The target is the energy transducer TonB from Nitratidesulfovibrio.

Target sequence: AAQPGTQWGGPAGVPGVGAQGTGAPGGAGPFGYAVHDVDVRPAVRRRVAPEYPDPARRTGTQGRVVLRLLVDENGHARHVSVLEATPDGIFDQCALDAVTRWSFTPGRRDGKAVPTWVHLPLRFDLTNR

Starting nanobody, numbered sequentially along the chain: QVQLQESGGGLVQAGGSLRLSCAASGSTSSIIFMGWYRQAPGKEREFVAAIDSDGITKYADSVKGRFTISRDNAKNTVYLQMNSLKPEDTAVYYCAVGTEPRTESPYWGQGTQVTVSS

All structures and effects on binding described here are computed predictions, not laboratory measurements.

## Step 1: D52→N + K58→R

D52→N + K58→R leaves the binder's predicted hold on the target far looser than at the start. In the binder's CDR2, D52 forms a salt bridge with target R78 and hydrogen-bonds to target H79, while K58 lies against target P30 and pairs with target E73. The variant cannot be placed reliably. Asparagine removes a charge and arginine reshapes one, but their effects cannot be separated here. The starting design stays.

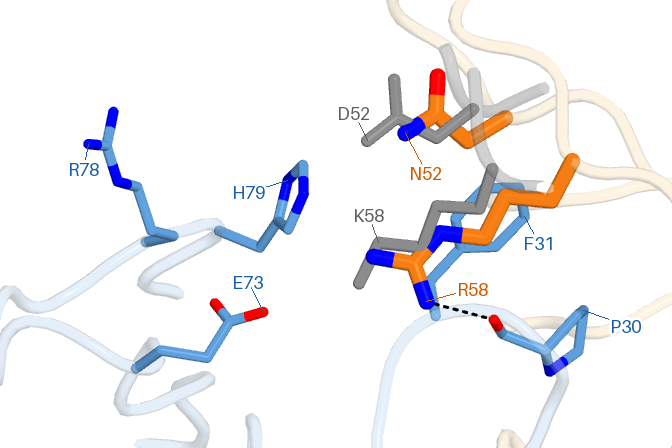
D52→N + K58→R near target P30, E73, R78 and H79, with old side chains gray, new ones orange and target residues blue. In every panel, a dashed line is a polar contact in that particular model; only those that persist from model to model count as bonds in the text.

## Step 2: T103→G + S105→Q

With T103→G + S105→Q, the binder is predicted to bind less tightly. In CDR3, T103 rests against target W117 and hydrogen-bonds to it, and S105 hydrogen-bonds to the backbone of target G18. No dependable binding geometry emerges for the variant. Glycine removes the side chain that meets the tryptophan, and glutamine may be too long to replace serine. Both are discarded.

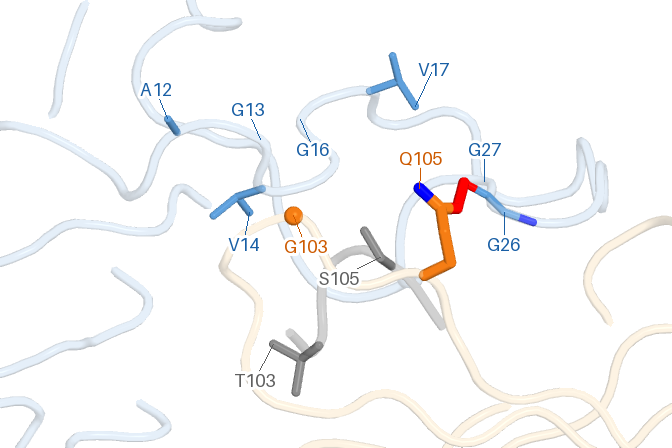
T103→G + S105→Q near target A12, V14 and V17.

## Step 3: F33→Y

Given F33→Y, the binder is expected to bind about as well as before. F33, in CDR1, contacts target F31 and H79. With tyrosine the binder shifts, and the ring meets target P30 and F31 instead, while binder E104 loses its packing against target W117. An aromatic ring seems to serve with or without a hydroxyl. With nothing gained, F33 stays.

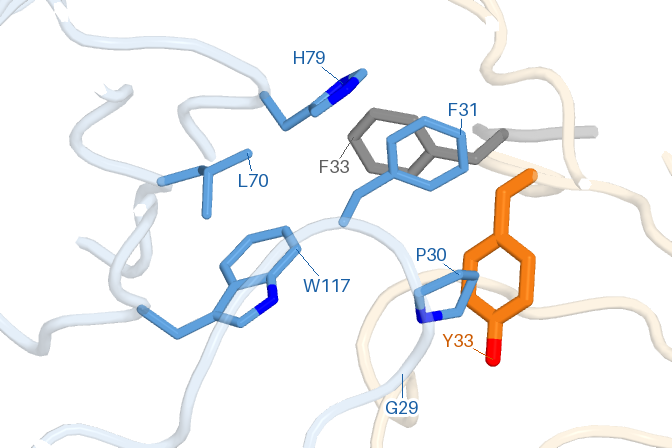
F33→Y among target P30, F31, L70 and H79.

## Step 4: I56→S

Predicted binding after I56→S is greatly reduced. I56, in CDR2, only grazes target R78, yet the serine variant has no reliable placement. The contacts do not explain so large a loss. One possibility is that the branched, nonpolar isoleucine supports the shape of CDR2. It is retained.

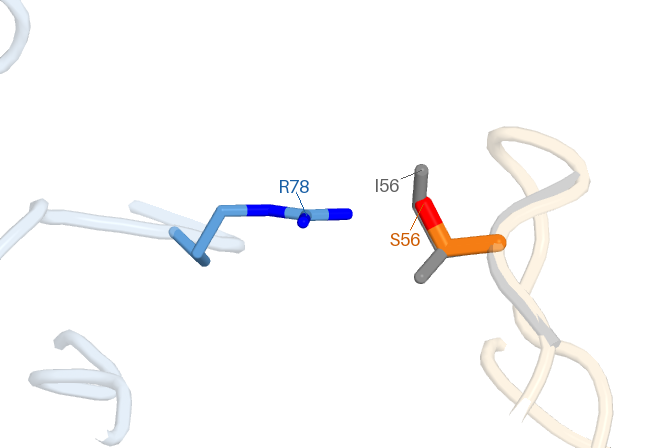
I56→S beside target R78, with the variant overlaid on the earlier design's pose.

## Step 5: R102→L

The binder bearing R102→L is predicted to underperform the starting design, which remains the best so far. R102, in CDR3, makes only glancing contact with target V17 and R68, and where the variant would sit is uncertain. Leucine may be unsuited to a position with little to bury it against, though the contacts offer no clear cause.

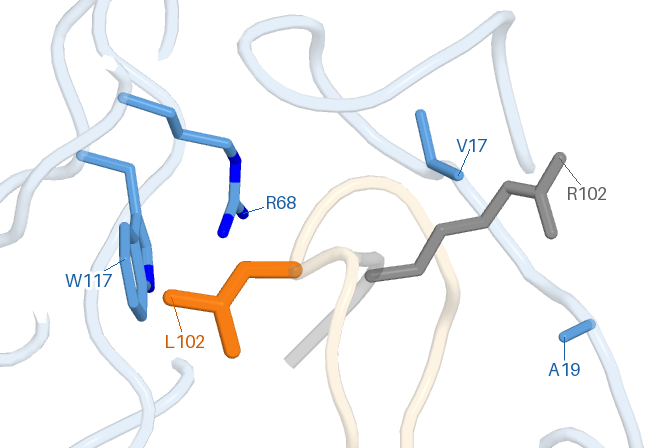
R102→L overlaid on the earlier design's pose, near target V17, A19, R68 and W117.

## Step 6: G98→L + T103→V

G98→L + T103→V makes the binder's predicted hold tighter. In CDR3, G98 hardly reaches target F31, whereas leucine lies against both F31 and W117 of the target. V103 gives up the threonine's hydrogen bond but still contacts target W117 and now meets target R68.

The binder shifts, bringing its I32 onto target W117 and its F33 onto target L70. Binder E104 loses its salt bridge with target R68 and its contact with target W117. Broader nonpolar packing plausibly outweighs the lost polar bonds, although neither mutation can be credited alone. Both are carried forward.

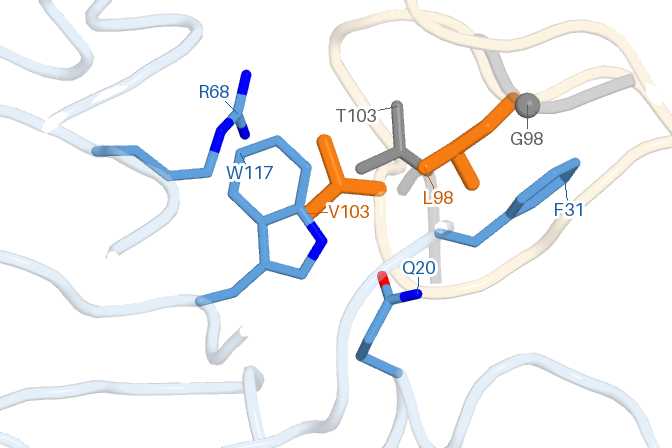
G98→L + T103→V with target Q20, F31, R68 and W117.

## Step 7: E104→F

With E104→F, the modelled binder appears to bind about as tightly as the best design so far. E104, in CDR3, now has no steady partner. Phenylalanine reaches target A34 and W117, but the binder moves, separating its A50 from target F31 and its L98 from target W117. The gains and losses may simply cancel, and the mutation is not adopted.

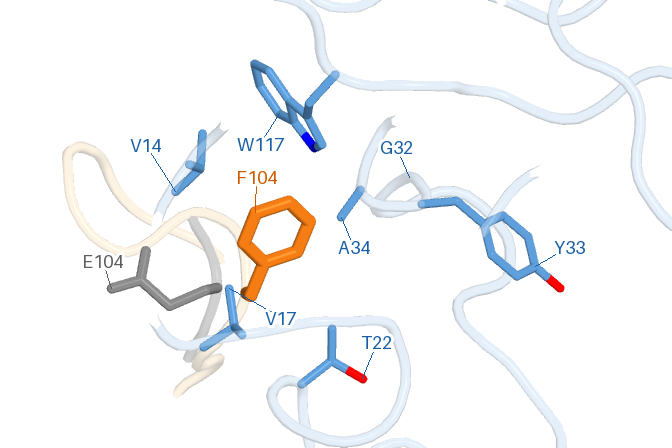
E104→F near target Y33, A34 and W117.

## Step 8: G35→K

If the binder is given G35→K, it is expected to bind far worse. G35, in CDR1, lies just within reach of target F31, and the lysine variant finds no convincing fit. Glycine probably leaves room for the target's ring, room that a long, charged side chain would crowd. A residue with little contact can therefore still matter, and G35 stays.

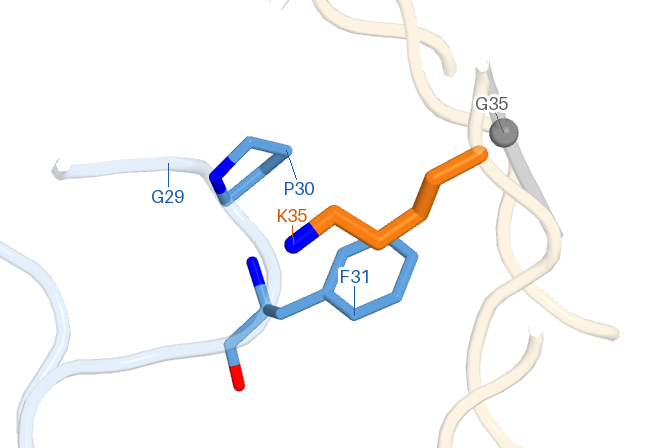
G35→K overlaid on the earlier design's pose, beside target G29, P30 and F31.

## Step 9: K58→W

Predicted binding after K58→W is improved. The CDR2 lysine forms a salt bridge with target E73, whereas tryptophan lies against target P30 and R78. As the binder resettles, its framework F47 gains contact with target G29, and its D54 loses a salt bridge with target R78. A broad indole ring suits both proline and arginine as packing partners, which may more than repay the lost charge pairs. W58 joins the best design so far.

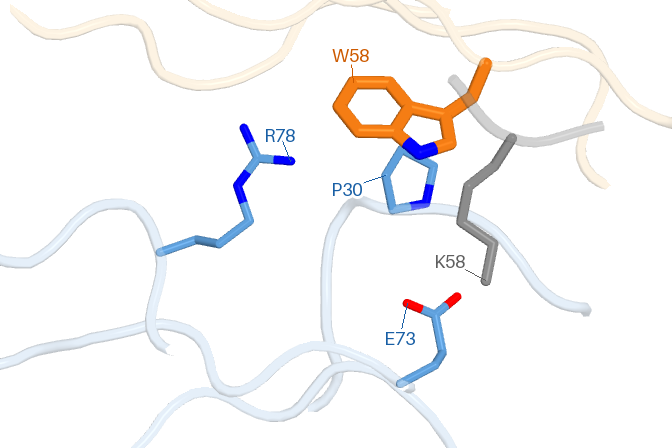
K58→W with target P30, E73 and R78.

## Step 10: F33→M

The binder bearing F33→M falls far below the best design so far in predicted binding. By now binder F33 touches target P30, F31, L70 and H79. Methionine, in a shifted complex, keeps only P30 and F31 of these. Since tyrosine is tolerated in step 3, albeit in an earlier design, the position seems to need a flat ring and not merely a nonpolar chain. F33 is kept.

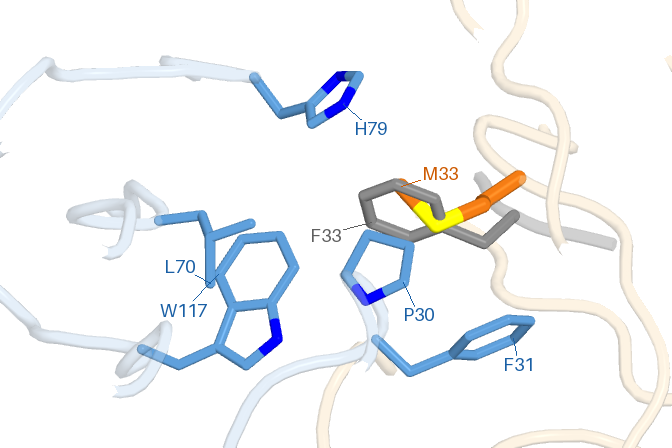
F33→M among target P30, F31, L70 and H79.

## Step 11: S105→R

S105→R loosens the binder's computed hold on the target. At this stage S105, in CDR3, only brushes target V14 and V17, and arginine makes similarly faint contact with target A19. These contacts say little about the cause, though the added bulk and charge find no evident partner. Serine stays.

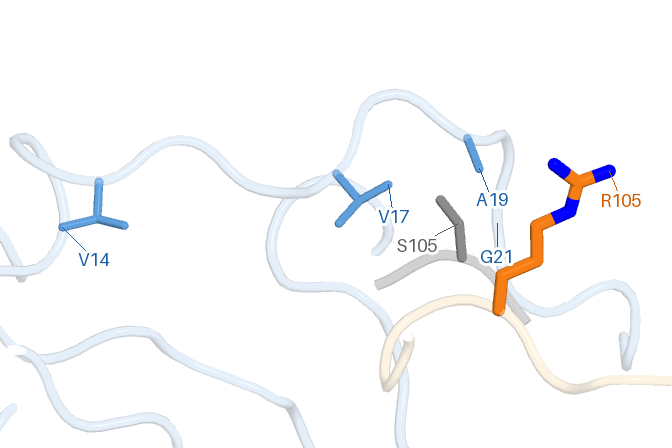
S105→R near target V14, V17, A19 and G21.

## Step 12: D52→T

With D52→T, the binder is predicted to bind much less tightly. D52 pairs with target R78 and both hydrogen-bonds to and rests against target H79, while the threonine variant cannot be positioned with confidence. This mutation isolates position 52 as step 1 does not. Both results fit a need for a short, negatively charged side chain, and D52 is retained.

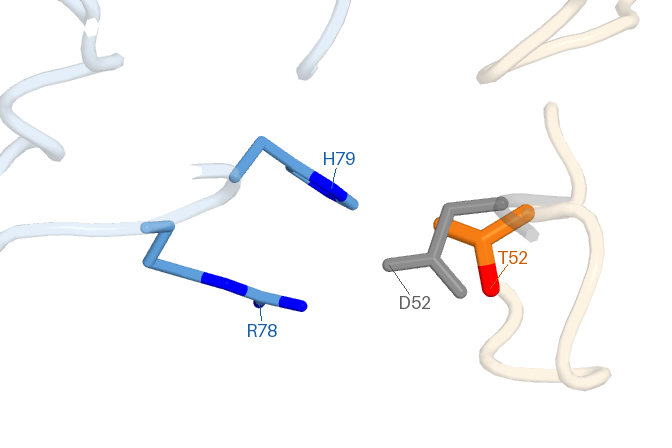
D52→T overlaid on the earlier design's pose, beside target R78 and H79.

## Step 13: P101→E + R102→G

Given P101→E + R102→G, the binder is expected to bind worse. The backbone hydrogen bond to target R68 passes from binder P101 to binder E100, and the new E101 scarcely meets that arginine despite its opposite charge. Binder position 102 has no steady contact before or after. Losing a proline while adding a glycine may make CDR3 too flexible. Neither mutation is kept.

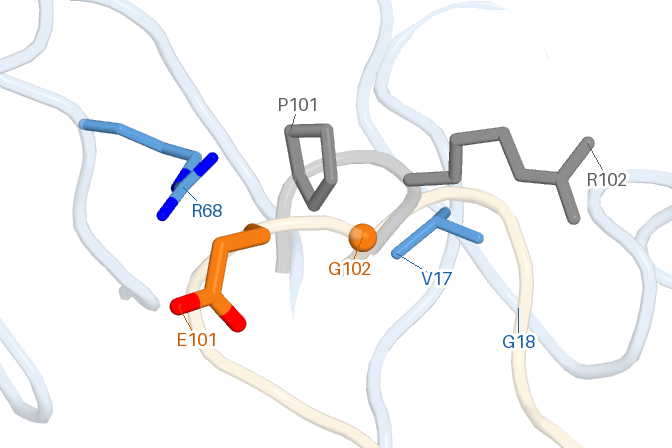
P101→E + R102→G near target V17, G18 and R68.

## Step 14: V103→L

Computed binding after V103→L is reduced. Leucine contacts target R68 and W117 just as valine does, but its CDR3 neighbours change. Binder L98 loses target W117 and binder P101 loses its backbone hydrogen bond to target R68, although binder E100 gains a hydrogen bond to target S81. The longer side chain probably disturbs the fit around it, so V103 stays.

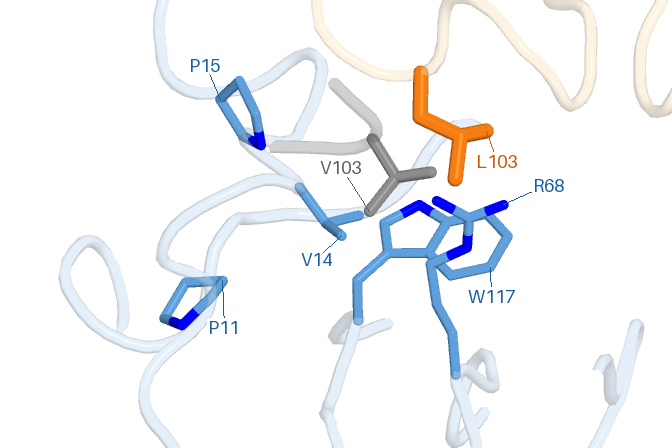
V103→L with target P11, V14, R68 and W117.

## Step 15: E104→P

The binder bearing E104→P is predicted to outperform the best design so far by a wide margin. Glutamate only skims target P11, A12 and A34, while proline settles against target P11, A34 and W117. The backbone hydrogen bond to target R68 moves from binder P101 to E100, but this also happens in step 13 and is unlikely to explain the gain alone.

Unlike phenylalanine in step 7, proline adds packing without pulling binder L98 off target W117. Its compact ring may also stiffen CDR3 in a useful shape. P104 is carried forward.

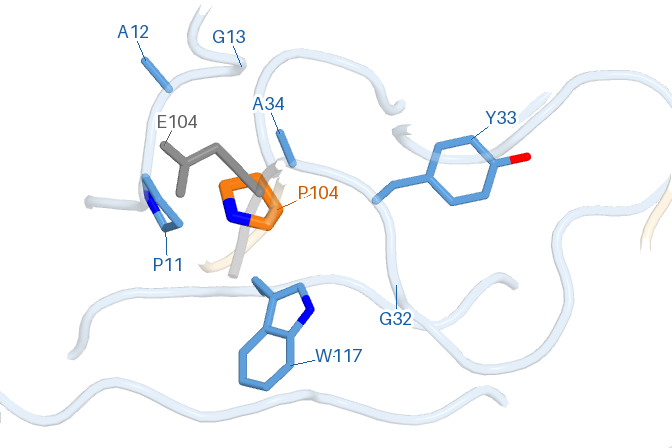
E104→P among target P11, A12, A34 and W117.

## Step 16: R102→K + P106→V

R102→K + P106→V leaves the predicted hold far looser. In CDR3, P106 rests on target F31, whereas valine only grazes target P15 and V17. Binder position 102 trades faint contact with target V17 for faint contact with target R68, V82 and L83.

The complex shifts, so binder Y37 loses its packing against target F31, and binder E100 and V103 lose their backbone hydrogen bond and packing, respectively, with target R68. New contacts from binder W58 to target E73 and binder P104 to target R68 do not compensate. Uncovering target F31 is a plausible cause, though neither mutation is tested alone. Both are dropped.

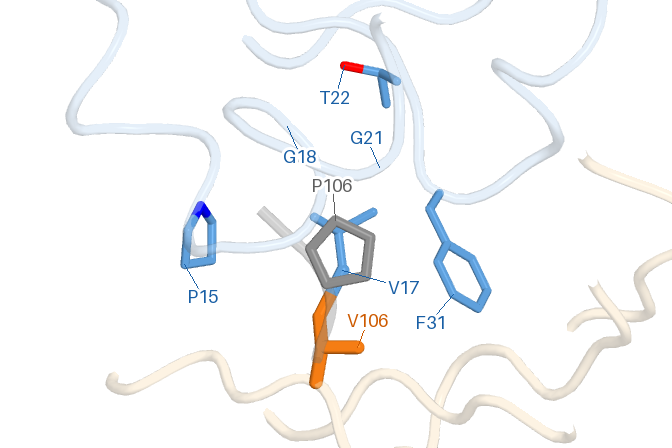
P106→V near target P15, V17 and F31.

## What the target asks of a binder

The best design overall carries K58→W + G98→L + T103→V + E104→P and is predicted to bind far better than the starting nanobody.

Final sequence: QVQLQESGGGLVQAGGSLRLSCAASGSTSSIIFMGWYRQAPGKEREFVAAIDSDGITWYADSVKGRFTISRDNAKNTVYLQMNSLKPEDTAVYYCAVLTEPRVPSPYWGQGTQVTVSS

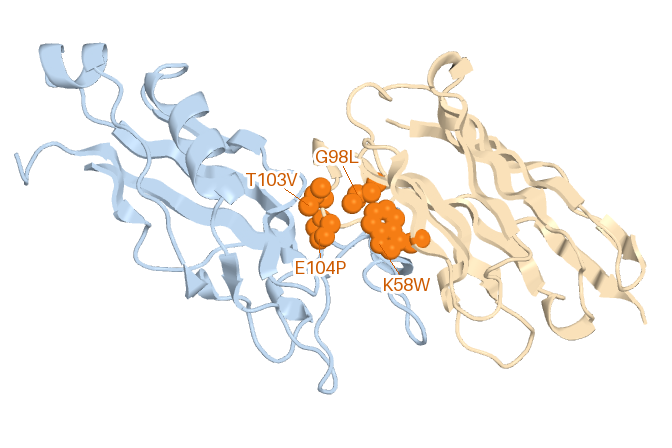
The whole final complex, with the target pale blue, the binder pale orange and side chains that differ from the start as orange spheres.

The predictions favor a binder that covers target P30, F31 and W117 with closely fitting nonpolar side chains. Binder F33, Y37, A96, L98 and P106 surround target F31, while binder F33, F47, A50 and W58 meet target P30. Target W117 is covered by binder I32, L98, V103 and P104. The preferred choices are aromatic rings at binder positions 33 and 58, leucine at 98 together with valine at 103, and proline at 104. Polar contacts complete the modelled site, with binder D52 hydrogen-bonded to target H79 and binder E100 paired with target R68.

The predictions disfavor a neutral replacement for binder D52, a long charged side chain at 35 or 105, methionine at 33 and the larger leucine at 103. Binder P101 and P106 are best kept, although each is changed only alongside another residue. Sparse contact is no assurance that a position is free to vary, since replacing binder G35, I56 or R102 weakens predicted binding.